# Designing an antibody Fv against a BolA family regulator

The target is a BolA family transcriptional regulator from Pseudomonadota.

Target sequence: MLHPEQVKSLIENVIPCEFVAVEGDGHHFFAQIVSAEFEGKNRLTRHRLIKDGLAAQLVSNELHALSISVAATPAEWAAKQSA

Starting Fv, with each chain numbered sequentially: VH: EVQLVQSGAEVKKPGESLKISCKGSGYILPSLFIGWVRQMPGKGLEWMGLILLAVSDTEYSPSFQGQVTISADKSITTAYLQWSSLKASDTAMYYCARLNTFTETALDSWGQGTLVTVSS VL: DIVMTQTPLSSPVTLGQPASISCRSSQSVVDDFGVTYLSWLQQRPGQPPRLLIYEASNRASGVPDRFSGSGAGTDFTLKISRVEAEDVGVYYCMQFLGGTATFGGGTKVEIK

The two are predicted to dock like this:
């Protein structure tokens, strides 16, 4: 069973991130991810980048449900925060 | 588990507008991707495009860009497929389908289909 | 666009005998992390498509173990070890690497 801080660290190992927040109850996790690596990528590509990178790091079915609620560039994130 | 229920069959004339729906029920996830697939009578499957419901971000197949509008209302977990001016060649079965939630590699849940018939 | 080529177009099979369907993609459907974006769908007469196999070889929930998928890179196979009457229908391979999915032309499985 993974803890949210472990999931956060795994995400940070996939790509350089400006910000990662993970919440979860051990069964479902919700992630907010900010990275410059998302520039020029549509939402599906951003999600797959993270999820496929996580799957490559996991040995078993340790992470069953991950919802990515935010997958934004730093510019997109900054615009949301100033609103 | 998510179930997808589509709006009923439509009989239309060329030039008329149409909006069909695909409503999800069951457990709802923030990363819900819904795709639309066309099947012309007696033919195979054709990808039209997809939408991430939470933010209404769409991506169209090049063949369908500018031909249809995909939209969503996340408050009722519903995706839409819409034509401003139907053609006889739009006669087909239209399916919605969900990307699987873990790897997003496959369409693991399908609506029952909406038959659209366009004839003079 | 990644072109998906299925063979055969039609596969008449005696009940209880195996069936094998081939799918070839015009380019790799595997990403940099080794994830294979290849799936197989079954469409029974008058019904919507149903997912059988995802990521080349994983059976979807509720799919009998007589269905198996294999292959890598650009060449993939769906096998039905012992065809039953309920297996009649059209089978499609599908790739979804990137932003646009494409389907094979379909293979009709029927009982002779």
């Amino acid at each position: 069973m993974l803890h949210p801080e472990q999931v956060k660290s795994l995400i940070e190992n996939v790509i350089p991130c400006e910000f990662v927040a993970v919440e979860g109850d051990g069964h479902h996790f919700f992630a907010q991810i900010v990275s410059a690596e998302f520039e020029g990528k549509n939402r599906l590509t951003r999600h797959r980048l993270i999820k496929d990178g996580l799957a490559a790091q996991l040995v078993s079915n340790e992470l069953h449900a991950l919802s990515i609620s935010v997958a934004a560039t730093p510019a997109e994130w900054a615009a949301k925060q100033s609103a | 588990e998510v179930q997808l229920v589509q709006s009923g069959a439509e009989v239309k004339k060329p030039g008329e507008s149409l909006k069909i729906s695909c409503k999800g029920s069951g457990y709802i996830l923030p990363s819900l991707f819904i795709g639309w697939v066309r099947q012309m009578p007696g033919k195979g499957l054709e990808w039209m495009g997809l939408i991430l419901l939470a933010v209404s971000d769409t991506e169209y197949s090049p063949s369908f860009q500018g031909q249809v509008t995909i939209s969503a209302d996340k408050s009722i977990t519903t995706a839409y497929l819409q034509w401003s001016s139907l053609k006889a060649s739009d006669t087909a079965m239209y399916y919605c389908a969900r990307l699987n939630t873990f790897t997003e590699t496959a369409l693991d849940s399908w609506g029952q289909g909406t038959l659209v018939t366009v004839s003079s | 666009d990644i072109v998906m080529t299925q063979t055969p177009l039609s596969s008449p099979v005696t009940l209880g005998q195996p069936a094998s369907i081939s799918c070839r993609s015009s380019q790799s459907v595997v990403d940099d992390f080794g994830v294979t974006y290849l799936s197989w769908l079954q469409q029974r007469p008058g019904q919507p498509p149903r997912l059988l196999i995802y990521e080349a070889s994983n059976r979807a929930s509720g799919v009998p173990d007589r269905f198996s998928g294999s292959g890598a890179g650009t060449d993939f196979t769906l096998k039905i070890s012992r065809v039953e009457a309920e297996d009649v229908g059209v089978y499609y391979c599908m790739q979804f690497l990137g932003g646009t999915a494409t389907f094979g032309g379909g293979t009709k499985v029927e009982i002779k």

Every structure here is a model, and every verdict on binding is predicted from the modeled interface rather than measured.

Design 1. Changing S to K at position 31 of the heavy chain puts the design behind its parent, the starting Fv, in the prediction. This CDR-H1 serine hydrogen-bonds to the backbone of target I68. Lysine gives up that bond and rests against target S67, which heavy-chain P30 no longer touches. Its positive charge may also be unwelcome near target K51.

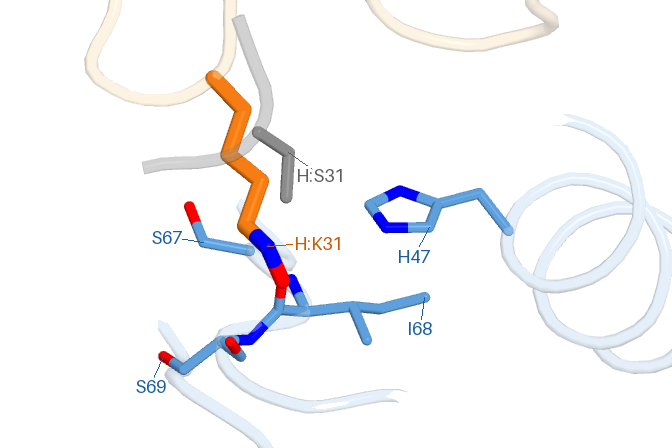
Heavy-chain S to K at position 31, with the old side chain in gray, the new one in orange and target H47, S67, I68 and S69 in blue. Here and below, any dashes link polar atoms that lie close in one sampled model; the text follows the consensus of the predictions, so the two can differ.

Design 2. With L to N at position 99 of the heavy chain, the Fv is expected to be a much weaker binder. The parent's CDR-H3 leucine sits against target L44, a pairing of hydrocarbon side chains that a polar amide would probably suit poorly. The model cannot place the variant reliably, so this explanation rests on the old contact alone.

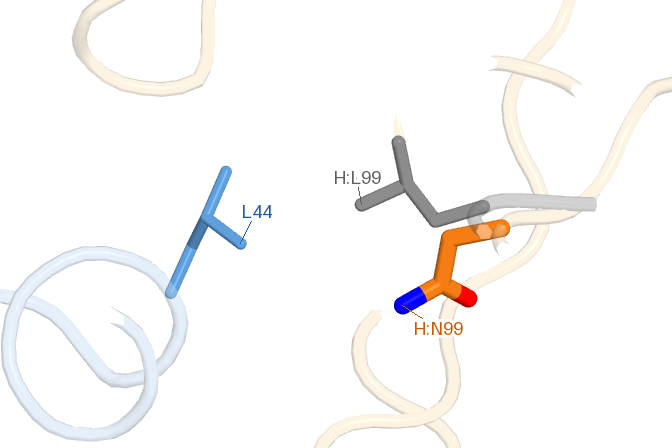
Heavy-chain L to N at position 99 beside target L44, with the variant overlaid on the parent's pose.

Design 3. A light-chain change, F to D at position 33, makes binding far less likely, by the model. The CDR-L1 phenylalanine lies across target L49, D52, G53 and A56, a helical surface where the small glycine and alanine leave room for a ring. The variant's pose is too uncertain to read, but aspartate would presumably cover less of this patch and bring a negative charge close to target D52.

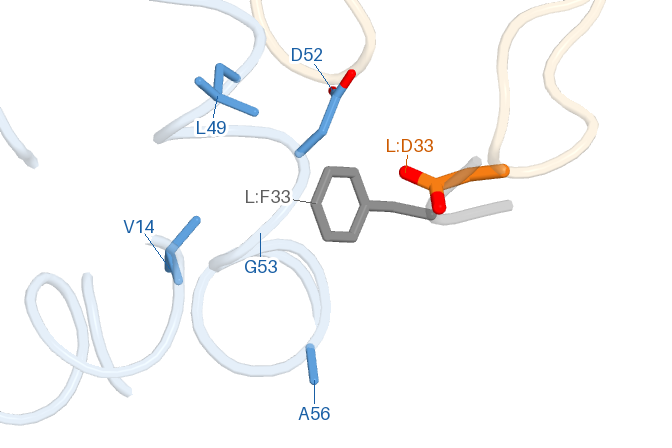
Light-chain F to D at position 33, with target L49, D52, G53 and A56.

Design 4. The heavy chain takes S to D at position 31 and V to D at position 55, and the light chain takes D to N at position 31. The design comes out ahead in the prediction and becomes the parent. Heavy-chain D31 keeps the bond to the target I68 backbone, meets target H47 and S67, and forms a salt bridge with target K51. In CDR-H2, D55 takes over the salt bridge to target R43 from heavy-chain D57. Light-chain N31 replaces a like-charge encounter with target D52 with a hydrogen bond. Each change plausibly improves the charge match, though their shares cannot be separated.

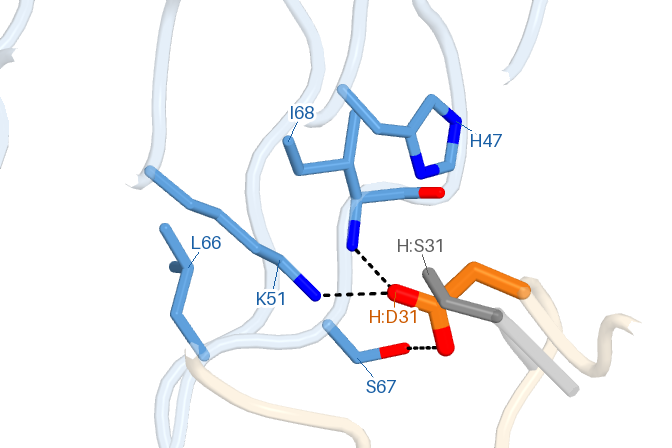
Heavy-chain S to D at position 31, among target H47, K51, S67 and I68.

Design 5. Heavy-chain D to P at position 31, F to I at position 102 and E to L at position 104 join light-chain F to M at position 33. The result is expected to be a stronger binder, and all four changes carry forward. In CDR-H3, L104 lies against target H47 and R48, while I102 trades the old ring's contacts with target L63 and L66 for a backbone hydrogen bond to target K51. Heavy-chain P31 touches target H47, its neighbor P30 gains a backbone bond to target S67, and heavy-chain D57 regains its salt bridge. Perhaps this fit outweighs the costs: the bridges to target K51 are gone, and light-chain M33 misses target L49 and A56.

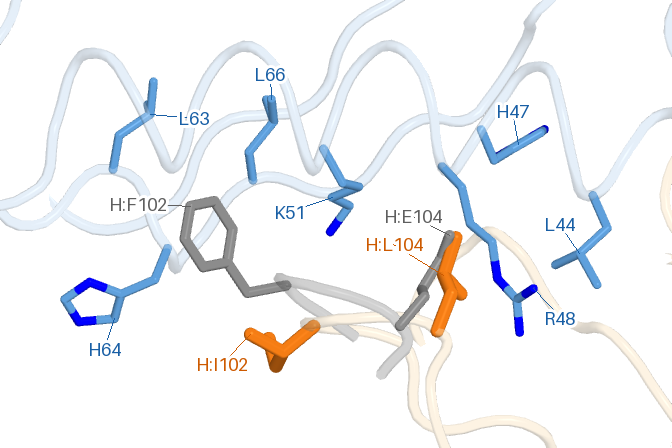
Heavy-chain E to L at position 104 and F to I at position 102, with target H47, R48, K51, L63 and L66.

Design 6. On its own, F to W at position 33 of the heavy chain falls behind the parent in the prediction. Either ring at this CDR-H1 site contacts target R43, L44 and H47. Heavy-chain L104 now reaches target L44, but heavy-chain L29 leaves target F30, and heavy-chain P30 loses its bond to target S67 and its contact with target S69. The larger ring seems to unsettle its own loop.

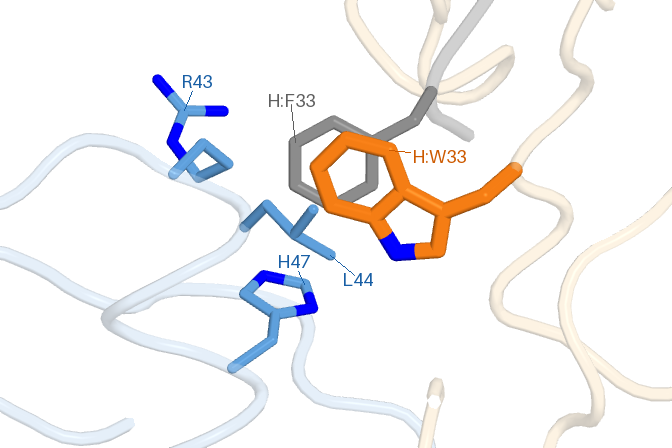
Heavy-chain F to W at position 33, against target R43, L44 and H47.

Design 7. Three heavy-chain changes, F to W at position 33, D to V at position 55 and T to S at position 105, leave the Fv less likely to bind, by the model. Valine still touches target R43 but cannot pair with its charge, and either residue at heavy-chain 105 only grazes target R48. CDR-H1 again sheds contacts, here with target F30, H47 and S69. New CDR-H3 contacts with target L44 and L58 apparently do not compensate.

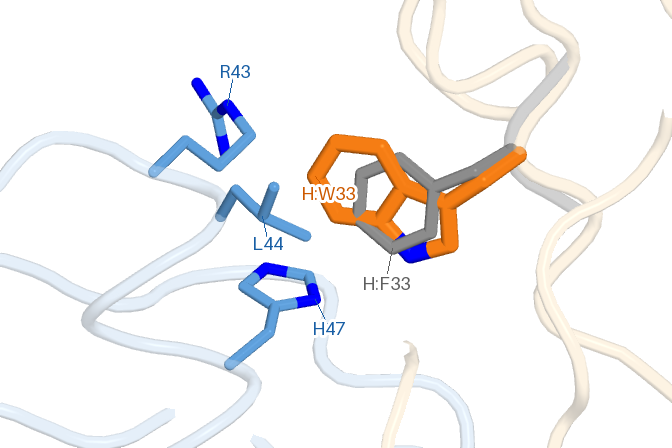
Heavy-chain F to W at position 33 near target R43, L44 and H47, with the parent overlaid on the new pose.

Design 8. Changing D to Q at position 57 of the heavy chain leaves the prediction about level, and the parent stays. Glutamine remains against target R43 without the salt bridge. That bridge may be dispensable because heavy-chain D55 already pairs with the same arginine.

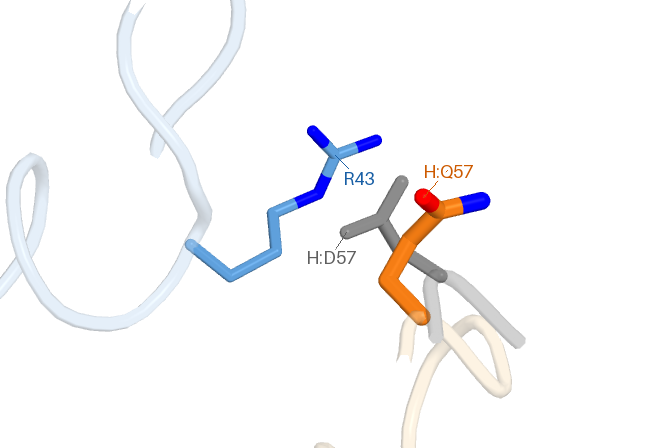
Heavy-chain D to Q at position 57, next to target R43.

Design 9. This design combines heavy-chain F to W at position 33, D to V at position 55 and I to F at position 102 with light-chain G to E at position 98. It comes out far behind in the prediction. Heavy-chain V55 loses the bridge to target R43, and heavy-chain F102 touches target H64 instead of bonding to target K51. With tryptophan present, CDR-H1 loses contacts with target H28, F30 and S67. Light-chain E98 merely brushes target R48, so the added charge appears to offer little against these losses.

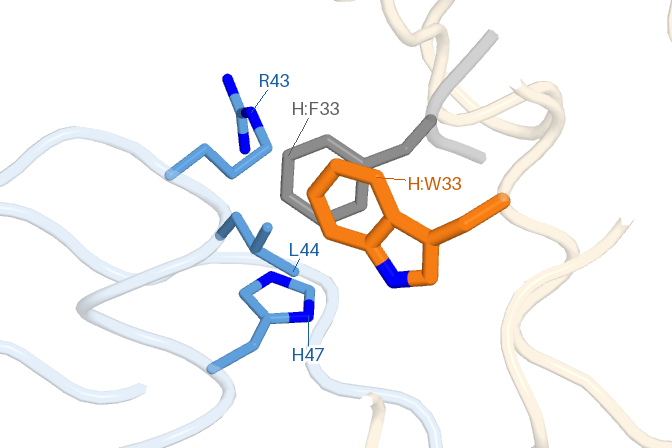
Target R43, L44 and H47 around the heavy-chain change of F to W at position 33.

Design 10. With heavy-chain L to Y at position 50 and E to H at position 59, plus light-chain Y to E at position 37, a weaker binder is expected. In CDR-H2, Y50 adds hydrogen bonds to target N42 and the target L44 backbone, while H59 loses the glutamate's bond to N42. Light-chain E37 forms a salt bridge with target R48, but puts a negative charge beside target D52, where tyrosine offers a hydrogen bond. Light-chain E55 also ends up near that aspartate. Repulsion, along with looser CDR-H1 packing, may outweigh the new bonds.

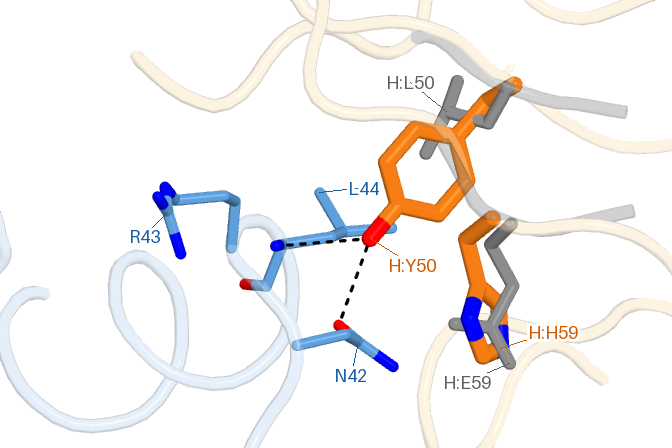
Heavy-chain L to Y at position 50 and E to H at position 59, with target N42, R43 and L44.

Design 11. The heavy chain takes L to Y at position 29, L to Q at position 52 and D to Y at position 55, and the model finds binding much less likely. Heavy-chain Y29 touches target H28 and F30, as leucine does. The clearer differences are at target R43: heavy-chain Q52 hardly reaches it, and heavy-chain Y55 lacks the salt bridge, although it bonds to the target S69 backbone. A poorer fit around the arginine is a plausible cause.

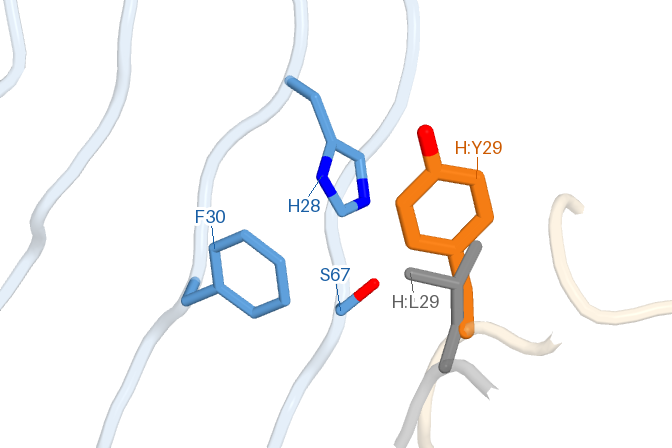
Heavy-chain L to Y at position 29, beside target H28, F30 and S67.

Design 12. Changing M to F at position 33 of the light chain moves the design ahead in the prediction, making it the parent. Methionine touches only target D52 and G53, whereas the restored ring also covers L49 and A56. That broader hydrophobic cover seems worth more than the contact heavy-chain P30 loses with target F30. It also suggests that design 5 advances despite its methionine.

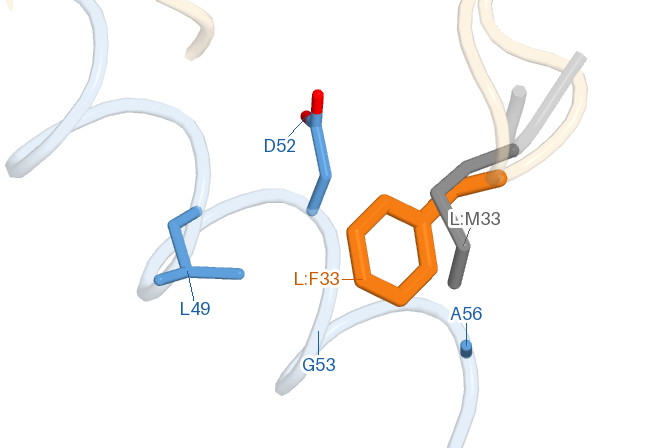
Light-chain M to F at position 33, over target L49, D52, G53 and A56.

Design 13. Heavy-chain P to Y at position 31, L to I at position 99 and L to W at position 104 come with light-chain Y to D at position 37. This Fv is expected to be a far weaker binder. The new heavy-chain residues all find contacts, but heavy-chain L29 and P30 lose theirs with target F30 and S67, respectively. Light-chain D37 gains a salt bridge to target R48 at the expense of tyrosine's packing there and its bond to target D52. Both the added bulk and the missing tyrosine could contribute.

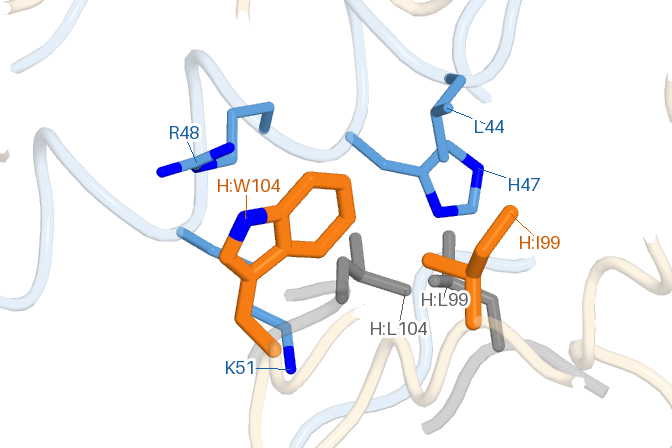
Heavy-chain L to W at position 104 and L to I at position 99, with target L44, H47, R48 and K51.

Design 14. Together, heavy-chain L to F at position 50 and light-chain F to V at position 96 and G to T at position 99 land far behind in the prediction. In CDR-L3, V96 keeps the backbone bond to target R48 but no longer reaches target L44. Heavy-chain F50 still touches that leucine, and light-chain T99 stays at the fringe of target N42. Losing the light-chain ring may matter, though the contacts do not fully explain so large a drop.

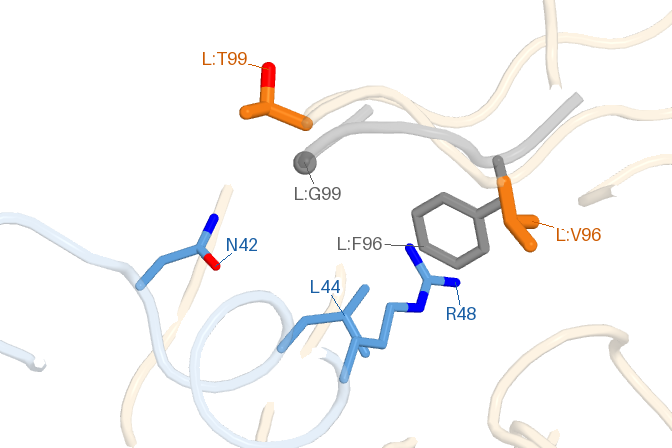
Light-chain F to V at position 96 and G to T at position 99, near target N42, L44 and R48.

Design 15. The changes are all in the heavy chain: L to I at position 29, P to E at position 30, D to N at position 55 and T to V at position 105. By the model, the design is far less likely to bind. Heavy-chain I29 lets go of target H28 and F30, and heavy-chain E30 only skims target S67, without proline's backbone bond. Heavy-chain N55 loses the bridge to target R43, and heavy-chain V105 has no stable partner. Loosening CDR-H1 and CDR-H2 at once probably accounts for the result.

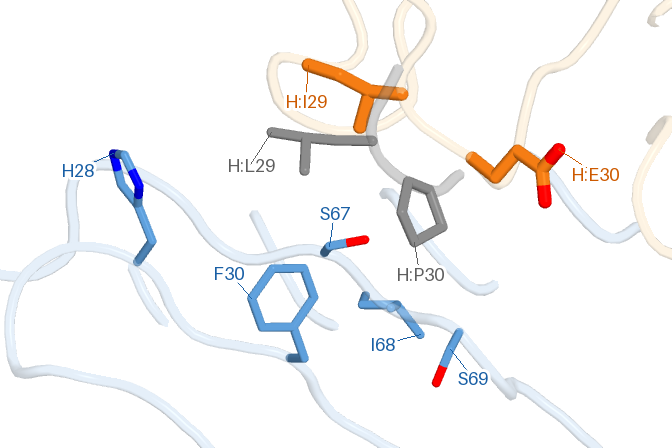
Heavy-chain P to E at position 30 and L to I at position 29, with target H28, F30, S67 and S69.

Design 16. Heavy-chain P to E at position 31, I to T at position 102 and T to N at position 105 accompany light-chain F to Y at position 33. The prediction is roughly a tie, so the parent is kept. Heavy-chain E31 hydrogen-bonds to target H47 and S67 and forms a salt bridge with target K51. Meanwhile, heavy-chain T102 loses the backbone bond to that lysine, heavy-chain D57 loses its bridge, and light-chain Y33 misses target L49. Gains and losses appear to cancel.

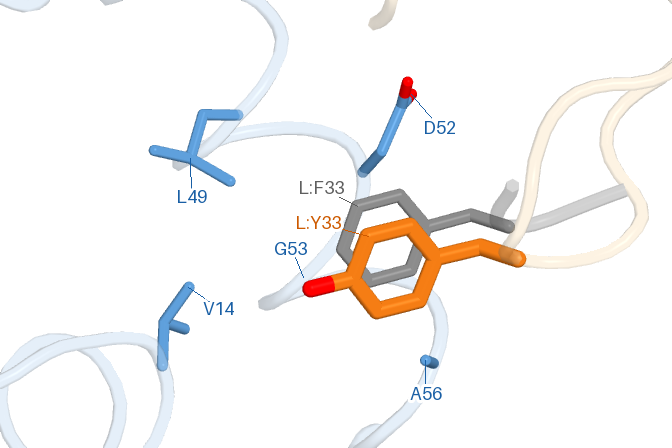
Light-chain F to Y at position 33, with target L49, D52, G53 and A56.

Design 17. Combining heavy-chain P to M at position 30 and F to H at position 33 with light-chain F to M at position 96 is expected to give a much weaker binder. Heavy-chain H33 hydrogen-bonds to target H47 but stops packing against it and target R43. Both methionines keep their backbone bonds, yet heavy-chain M30 loses target S69 and light-chain M96 loses target L44. The hydrogen bonds seem unable to make up for the lost packing.

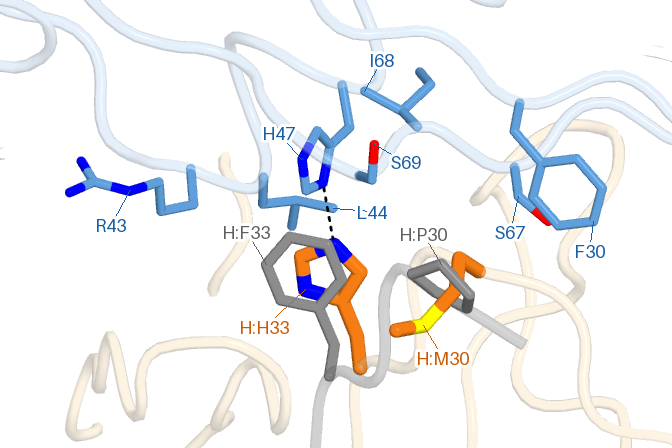
Heavy-chain P to M at position 30 and F to H at position 33, with target R43, L44, H47, S67 and S69.

The best of the series is design 12, which comes out far ahead of the start in the prediction. It carries heavy-chain S to P at position 31, V to D at position 55, F to I at position 102 and E to L at position 104, plus light-chain D to N at position 31.

Final sequence: VH: EVQLVQSGAEVKKPGESLKISCKGSGYILPPLFIGWVRQMPGKGLEWMGLILLADSDTEYSPSFQGQVTISADKSITTAYLQWSSLKASDTAMYYCARLNTITLTALDSWGQGTLVTVSS VL: DIVMTQTPLSSPVTLGQPASISCRSSQSVVNDFGVTYLSWLQQRPGQPPRLLIYEASNRASGVPDRFSGSGAGTDFTLKISRVEAEDVGVYYCMQFLGGTATFGGGTKVEIK

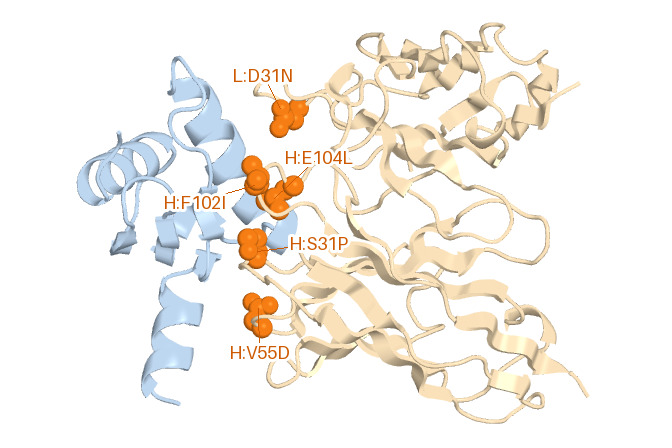
The final complex, with the target in pale blue, the binder in pale orange and side chains that differ from the start as orange spheres.

So what does this target want? The predictions favor hydrophobic cover on its helical face. The clearest case is phenylalanine at light-chain 33, spanning target L49, D52, G53 and A56. Heavy-chain F33, L50 and L99 and light-chain F96 surround target L44, while heavy-chain L104 lies against target H47 and R48. Alongside, heavy-chain L29 and P30 hold CDR-H1 against target H28, F30, S67 and S69.

Around that core, the model prefers an acid facing target R43, supplied by heavy-chain D55 with D57 apparently optional, and neutral hydrogen-bonding partners for target D52, supplied by light-chain N31 and Y37. Backbone bonds from CDR-H3 engage target R48 and K51 without any need for salt bridges. Many of these preferences come from grouped changes and are therefore less certain.

The predictions argue against asparagine at heavy-chain 99, lysine at heavy-chain 31, tryptophan at heavy-chain 33 and acids near target D52. Designs that give up the ring at light-chain 96 or the proline at heavy-chain 30 also fare poorly, though neither change is tested alone.